The target was a DUF1844 domain-containing protein from Archaea.

Target sequence: MVSLEDILKDDHFKLLAFLITSARGCVDEPHLYGPFRLIDAASRLIDIMKKEGKVTEEILKLQELIEENKNLVMYDEEAFIKFLEDLSKELARIIKSQ

Starting nanobody, numbered sequentially rather than by an antibody scheme: QVQLQESGGGLVQAGGSLRLSCAASGRTSNLVLMGWFRKAPGKEREFVAAIFLSDGTIYYADSVKGRFAFSRDNAKNTVYLQMNSLKPEDTAVYYCVAHEYSRRSRKDYSDKKYWGQGTQVTVSS

The two are predicted to dock like this:
Amino acid sequence: MVSLEDILKDDHFKLLAFLITSARGCVDEPHLYGPFRLIDAASRLIDIMKKEGKVTEEILKLQELIEENKNLVMYDEEAFIKFLEDLSKELARIIKSQ
Amino acid sequence: QVQLQESGGGLVQAGGSLRLSCAASGRTSNLVLMGWFRKAPGKEREFVAAIFLSDGTIYYADSVKGRFAFSRDNAKNTVYLQMNSLKPEDTAVYYCVAHEYSRRSRKDYSDKKYWGQGTQVTVSS
């Protein structure tokens, strides 16, 4: 049984809270902030997967791509959209190679 | 219309600290993000940190993570950047940015970014 105090410190609960608050944030935000919050959440999920030993080199590469490119949303919206397309293609490549 | 006023820059030795402030005035109710960028001579403008005003989520560039701390005072529409463990590489003009967004109606539509005039931070070795 998990205490309330322990659950508030839990990495999965923190990601859950991030997702819920991000969904509320998106209601009143520019259209690209939602995608940004989603790929940031994906990176946070990969951090959790690392702690559980549930990663491959290819999954770590996805996280590296996210962290190297997510801030494009602050600079260049067209480049950020292109990055999202490329990230989706990389994920598809990983799935197909299995 | 939103106006941004930065302050707090200056000269400091490596390892030192500075605190930047950015006060927003004017029509601030529709601000959704405030943040900091910096520009060093011969380099492109670089993202430093930002806060999403709806939920308080803060993001940092990797180069400043762990050394810089972003905070805000909602009552004053002011954000702060506490810069600790400063390095010569942090030398730059620091700019405050704010993103205004609303689409409640044609009369209430806005999607604009505002920039401050910049404040110089110089870190000597």
């Amino acid at each position: 049984m998990v205490s309330l105090e322990d659950i508030l410190k839990d990495d999965h609960f923190k990601l859950l809270a991030f997702l819920i608050t991000s969904a509320r944030g998106c209601v009143d935000e520019p259209h690209l902030y939602g995608p940004f919050r989603l790929i940031d959440a994906a990176s946070r999920l990969i951090d959790i997967m690392k702690k559980e030993g549930k990663v491959t080199e290819e999954i770590l590469k996805l996280q590296e791509l996210i962290e190297e490119n997510k801030n494009l949303v602050m600079y260049d919206e067209e480049a950020f959209i292109k990055f999202l397309e490329d990230l989706s293609k990389e994920l598809a490549r990983i799935i197909k190679s299995q | 219309q939103v106006q941004l006023q930065e302050s707090g820059g200056g000269l400091v030795q490596a390892g030192g600290s500075l605190r930047l402030s950015c006060a927003a005035s004017g029509r601030t109710s529709n601000l959704v993000l405030m943040g900091w960028f910096r520009k060093a001579p011969g380099k492109e403008r670089e993202f430093v940190a930002a806060i999403f005003l709806s939920d308080g989520t803060i993001y940092y560039a990797d180069s400043v993570k762990g050394r810089f701390a972003f905070s805000r005072d909602n009552a004053k529409n002011t954000v702060y950047l506490q810069m600790n463990s400063l390095k010569p590489e942090d030398t730059a003009v620091y700019y405050c940015v704010a993103h205004e967004y609303s689409r409640r109606s044609r009369k209430d539509y806005s999607d604009k970014k505002y920039w401050g005039q910049g404040t110089q931070v110089t870190v000597s070795s």

All structures and changes in binding described here were predicted, not measured.

The first mutant was L33→P in the binder's CDR1, where leucine lay against target Y33 and M74. With this change, predicted affinity fell sharply, and the starting design remained the reference. Proline reached the same residues, so lost contacts did not explain the drop. Its ring may have strained the backbone.

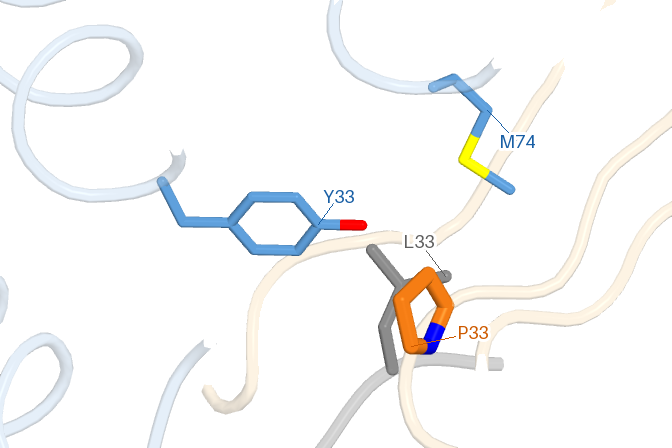
Binder L33→P beside target Y33 and M74, with the old side chain gray, the new one orange and target residues blue. Each close-up shows one of several predicted models, with close polar atoms joined by dashes; a bond that most other predictions lack is treated as absent in the text.

In CDR2, D55→G removed an aspartate that formed a salt bridge with target R37. The mutant's modelled hold was stronger, and it became the reference. Glycine made no steady contact, but binder S54 traded its hydrogen bonds to target E29 and R37 for a backbone bond to R37, while binder V32 met target E29 and binder T57 met target F18. Glycine probably let the loop settle more favorably.

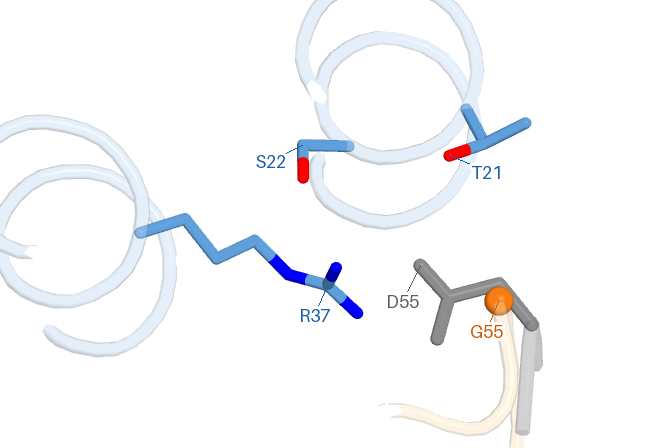
Binder D55→G with target T21, S22 and R37.

Next door, S54→V replaced the serine whose backbone bonded to target R37. The predicted effect was a tighter hold, and this change was also carried forward. Valine kept the bond and nestled against target R24 and G25, although binder T57 left target F18. A small nonpolar group seemed to suit this stretch of helix.

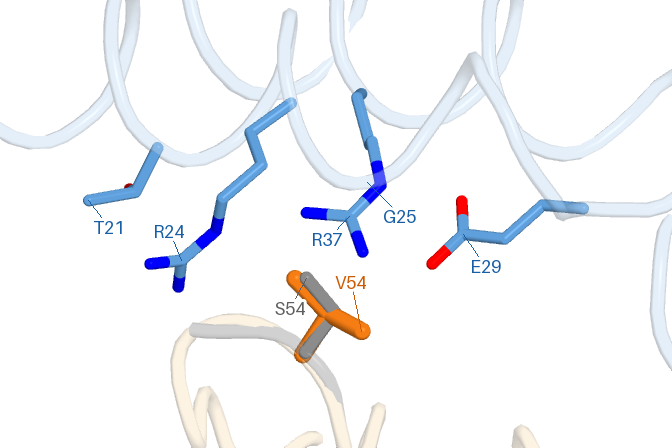
Binder S54→V with target T21, R24, G25, E29 and R37.

F52→L altered the CDR2 phenylalanine that touched target Y33, F36, R37 and M74. It made for a better binder in the prediction and joined the reference. Leucine gave up only M74, which binder A50 now touched. Binder T57 regained target F18 and binder Y59 reached target K70, though framework F47 lost its backbone hydrogen bond to target Y75. A smaller hydrophobe may have let its neighbors sit closer.

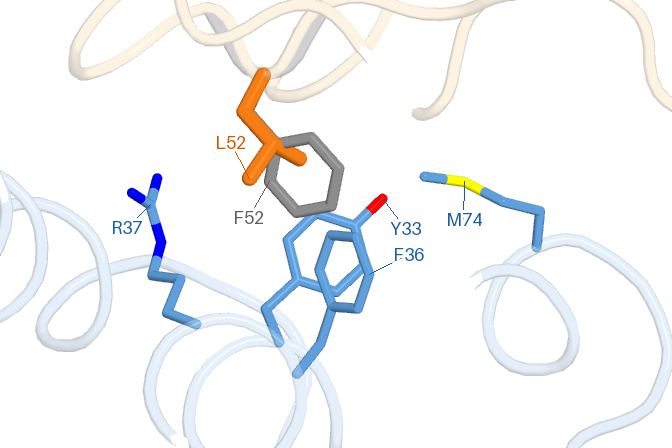
Binder F52→L with target Y33, F36, R37 and M74.

L52→W put tryptophan in place of that leucine among target Y33, F36 and R37. Affinity was estimated to be far below that of the reference. Tryptophan reached target M74 and the F47 backbone bond returned, but binder A50 lost M74. The large ring probably crowded the site.

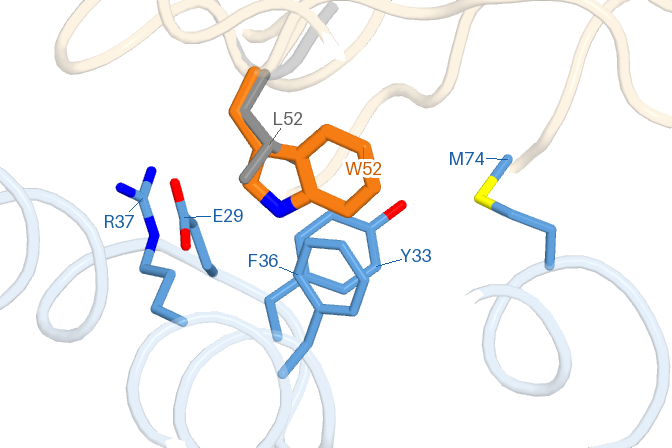
Binder L52→W with target E29, Y33, F36, R37 and M74.

L52→S shortened the side chain facing the same target residues, Y33, F36 and R37. So edited, the binder was expected to bind much less strongly. No reliable bound arrangement emerged, so new contacts could not be read. Serine was presumably too small and polar to cover the aromatic patch.

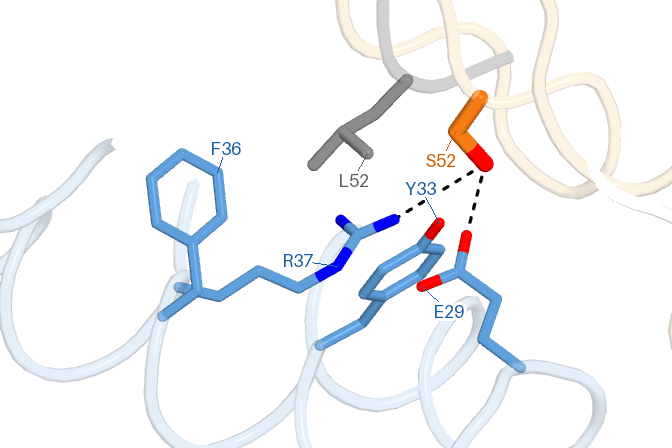
Binder L52→S with target E29, Y33, F36 and R37.

In CDR3, R103→S removed an arginine that hydrogen-bonded to the backbone of target V27. Predicted affinity stayed about where it was, and the reference kept arginine. Serine had no lasting contact, while binder R104 formed a salt bridge with target D28. Either that compensated or the original bond mattered little.

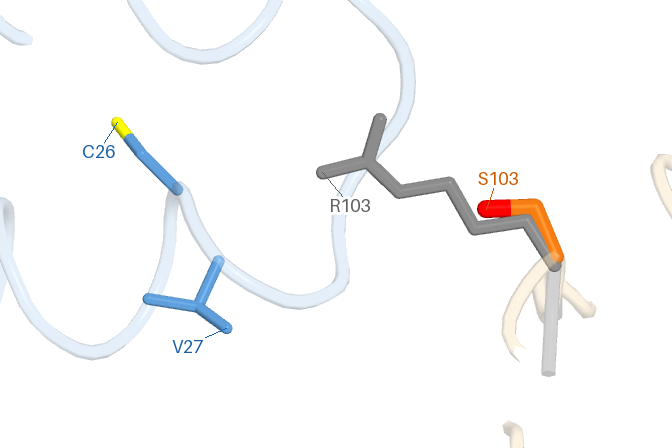
Binder R103→S with target C26 and V27.

Y59→W replaced a CDR2 tyrosine that rested against target F36, D40 and K70 and hydrogen-bonded to D40. The mutant's computed hold was weaker. Tryptophan kept F36, touched target M74 and bonded to target N71, but left D40 and K70. Binder V32 and A50 also lost contacts. The new bond apparently could not make up for tyrosine's fit against D40.

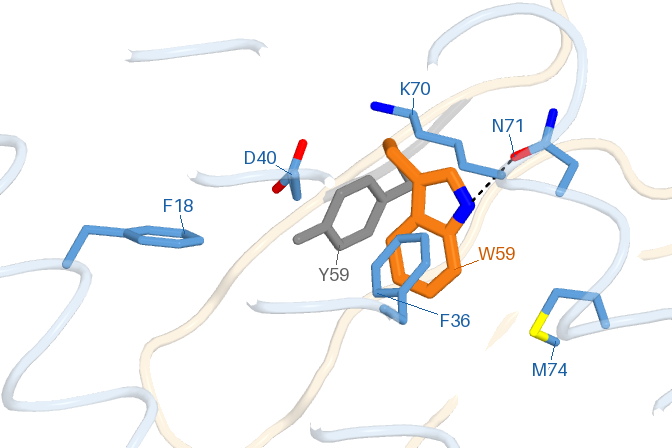
Binder Y59→W with target F18, F36, D40, K70, N71 and M74.

The next change was T57→N, at the CDR2 threonine touching target F18. The modelled hold was neither clearly tighter nor looser, and threonine stayed. Asparagine touched F18 too, suggesting that either small polar residue could serve.

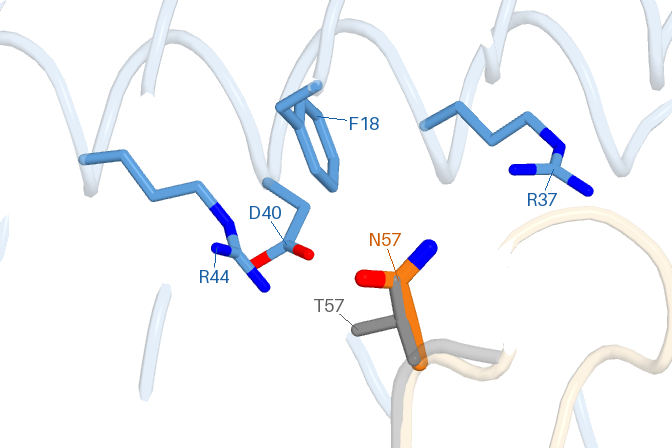
Binder T57→N with target F18, R37, D40 and R44.

L33→R returned to the CDR1 leucine beside target Y33 and M74. It made for an essentially unchanged binder in the prediction and was not kept. Arginine preserved those contacts and added hydrogen bonds to target Y33 and the M74 backbone. Its long stem probably stood in for leucine, while the bonds may only have repaid the cost of partly burying a charge.

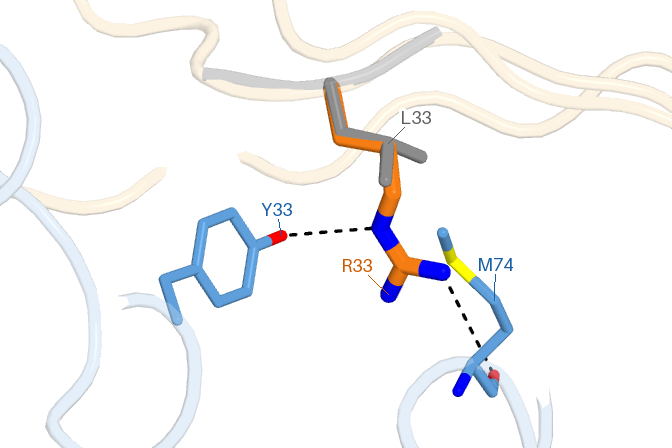
Binder L33→R with target Y33 and M74.

L52→Y placed tyrosine where leucine met target Y33, F36 and R37. Estimated affinity was lower than that of the reference. Like the other aromatics here, tyrosine reached target M74, and binder A50 lost that contact. Binder Y59 also left target K70, and framework Y60 lost its backbone bond to target N71. Ring bulk again seemed to hold the neighbors away.

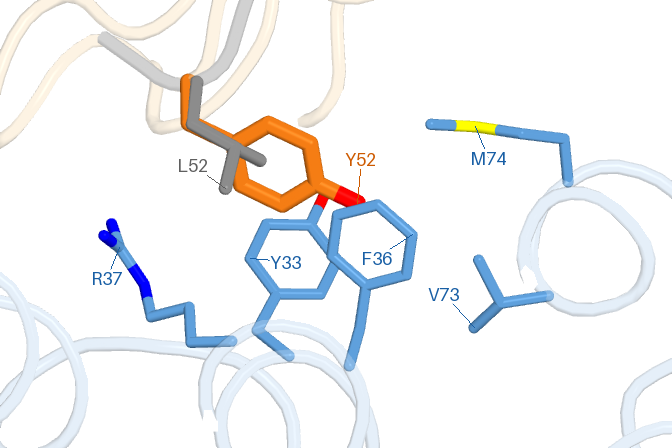
Binder L52→Y with target Y33, F36, R37, V73 and M74.

L52→Q exchanged the leucine against target Y33, F36 and R37 for a polar residue of similar size. This mutant was predicted to bind far less strongly. Glutamine retained F36 and R37, but both it and binder V32 lost target Y33, and binder A50 lost target M74. The site evidently needed nonpolar character as well as suitable size.

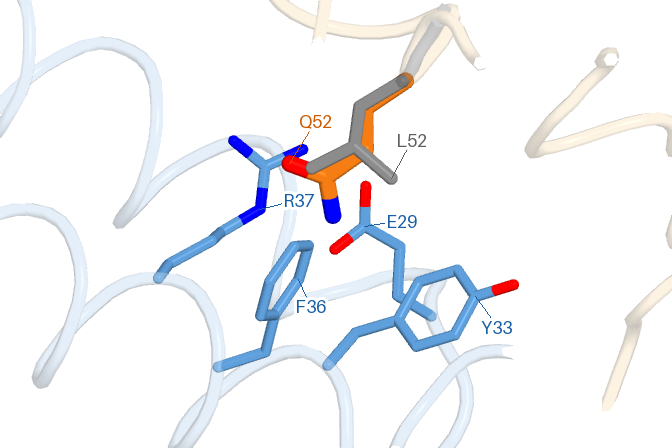
Binder L52→Q with target E29, Y33, F36 and R37.

Y59→K substituted lysine for the tyrosine that bonded to target D40 and touched F36 and K70. Computed affinity dropped steeply. Lysine kept F36 and formed a salt bridge with D40, but its charge lay near target R44 and K70. Repulsion and the missing ring likely outweighed the bridge.

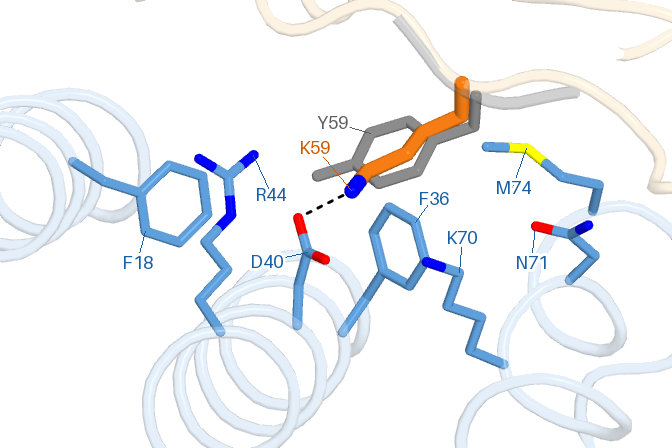
Binder Y59→K with target F18, F36, D40, R44, K70, N71 and M74.

In CDR3, Y101→L replaced a tyrosine lying across target D28, E29 and P30. The mutant's predicted hold was weaker. Leucine touched the same residues, but binder H99 no longer sat against target P30 and Y33, and binder V54 left target R24. Binder Y109 and D111 gained contacts with target H31 and P30, respectively. The tyrosine ring may have helped position the loop.

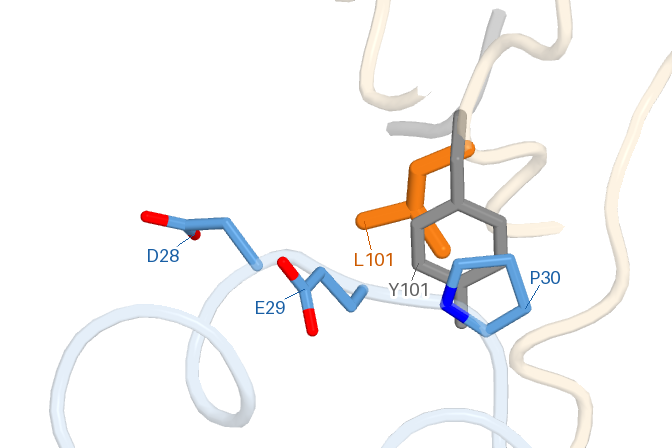
Binder Y101→L with target D28, E29 and P30.

L52→K introduced a charge where leucine contacted target Y33, F36 and R37. The expected effect was a much looser hold. The complex could not be modelled with confidence, but a positive charge among aromatic rings and beside R37 was a plausible cause.

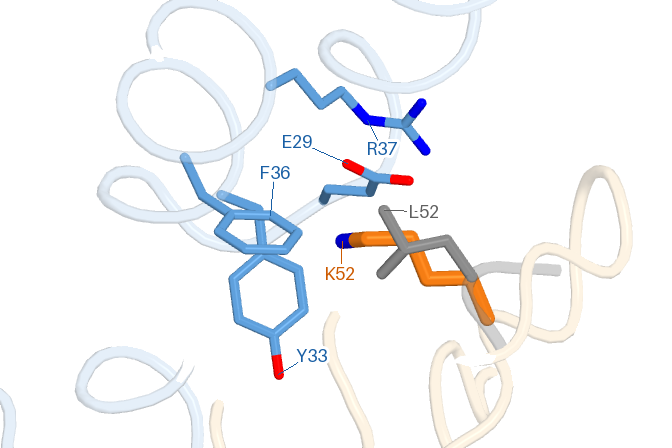
Binder L52→K with target E29, Y33, F36 and R37.

G55→K added a long side chain where the CDR2 glycine only grazed target T21 and R24. It made for a far worse binder in the prediction. Lysine leaned on both, but binder V54 lost target R24, binder T57 lost target F18, and binder V32 shifted from target E29 to P30. Since aspartate had also done worse than glycine, the loop probably needed room or backbone freedom here more than either charge.

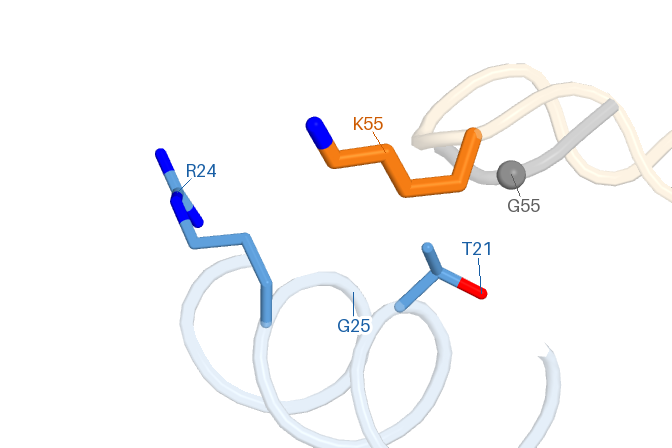
Binder G55→K with target T21, R24 and G25.

L33→M swapped the CDR1 leucine touching target Y33 and M74 for a more flexible hydrophobe. Estimated affinity was close to that of the reference, which stayed in place. Methionine kept only target Y33, suggesting that contact with M74 from this position was dispensable.

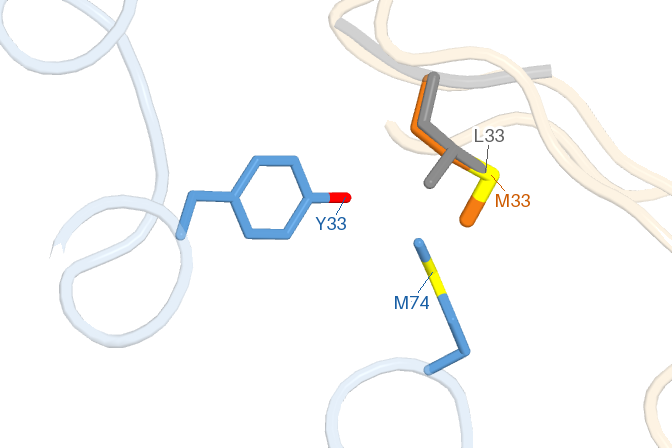
Binder L33→M with target Y33 and M74.

Y59→D put an acid in place of the tyrosine contacting target F36, D40 and K70. The mutant was expected to bind much less strongly. Aspartate kept F36 and formed a salt bridge with K70, but the D40 hydrogen bond disappeared, as did binder Y60's backbone bond to target N71. As with lysine, a salt bridge seemed a poor substitute for tyrosine's ring and hydroxyl.

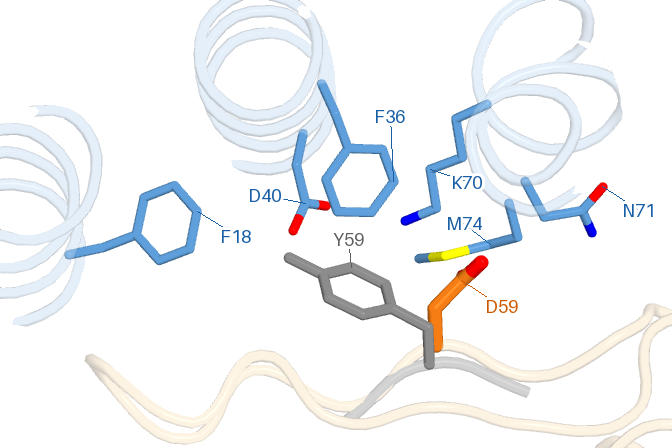
Binder Y59→D with target F18, F36, D40, K70, N71 and M74.

The best design overall carried F52→L + S54→V + D55→G, all in CDR2. It was predicted to bind far better than the starting nanobody, with a confidently modelled interface.

Final sequence: QVQLQESGGGLVQAGGSLRLSCAASGRTSNLVLMGWFRKAPGKEREFVAAILLVGGTIYYADSVKGRFAFSRDNAKNTVYLQMNSLKPEDTAVYYCVAHEYSRRSRKDYSDKKYWGQGTQVTVSS

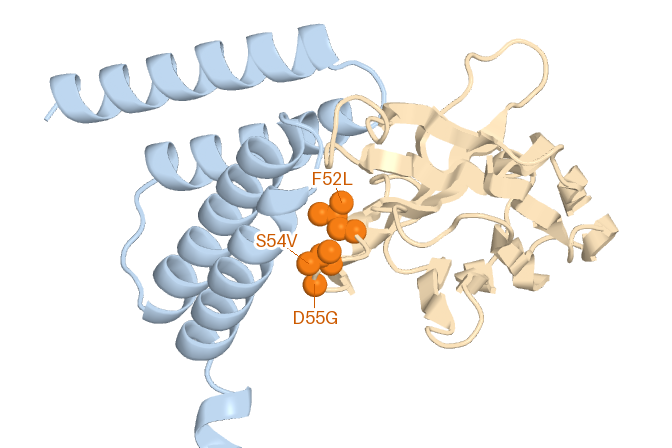
The whole final complex, with the target pale blue, the binder pale orange and side chains that differ from the start as orange spheres.

For this target, the predictions favored a close-fitting CDR2 over added charge. Binder position 52 did best with a medium aliphatic side chain, leucine, against target Y33, F36 and R37. Aromatic, polar and charged residues all did worse there. Position 54 favored valine against target R24 and G25, and position 55 favored glycine. Tyrosine was preferred at 59, where it covered target F36 and bonded to D40, and at 101, over target D28 to P30.

Binder positions 33, 57 and 103 tolerated substitution without predicted gain, although proline at 33 was one to avoid. Framework F37 and F47 against target M74 and Y75, and binder H99 against target P30 and Y33, also carried the modelled interface but were never varied. The predictions argued against charges at 52, 55 and 59, even where they formed salt bridges, and against extra bulk that gained contacts at its neighbors' expense.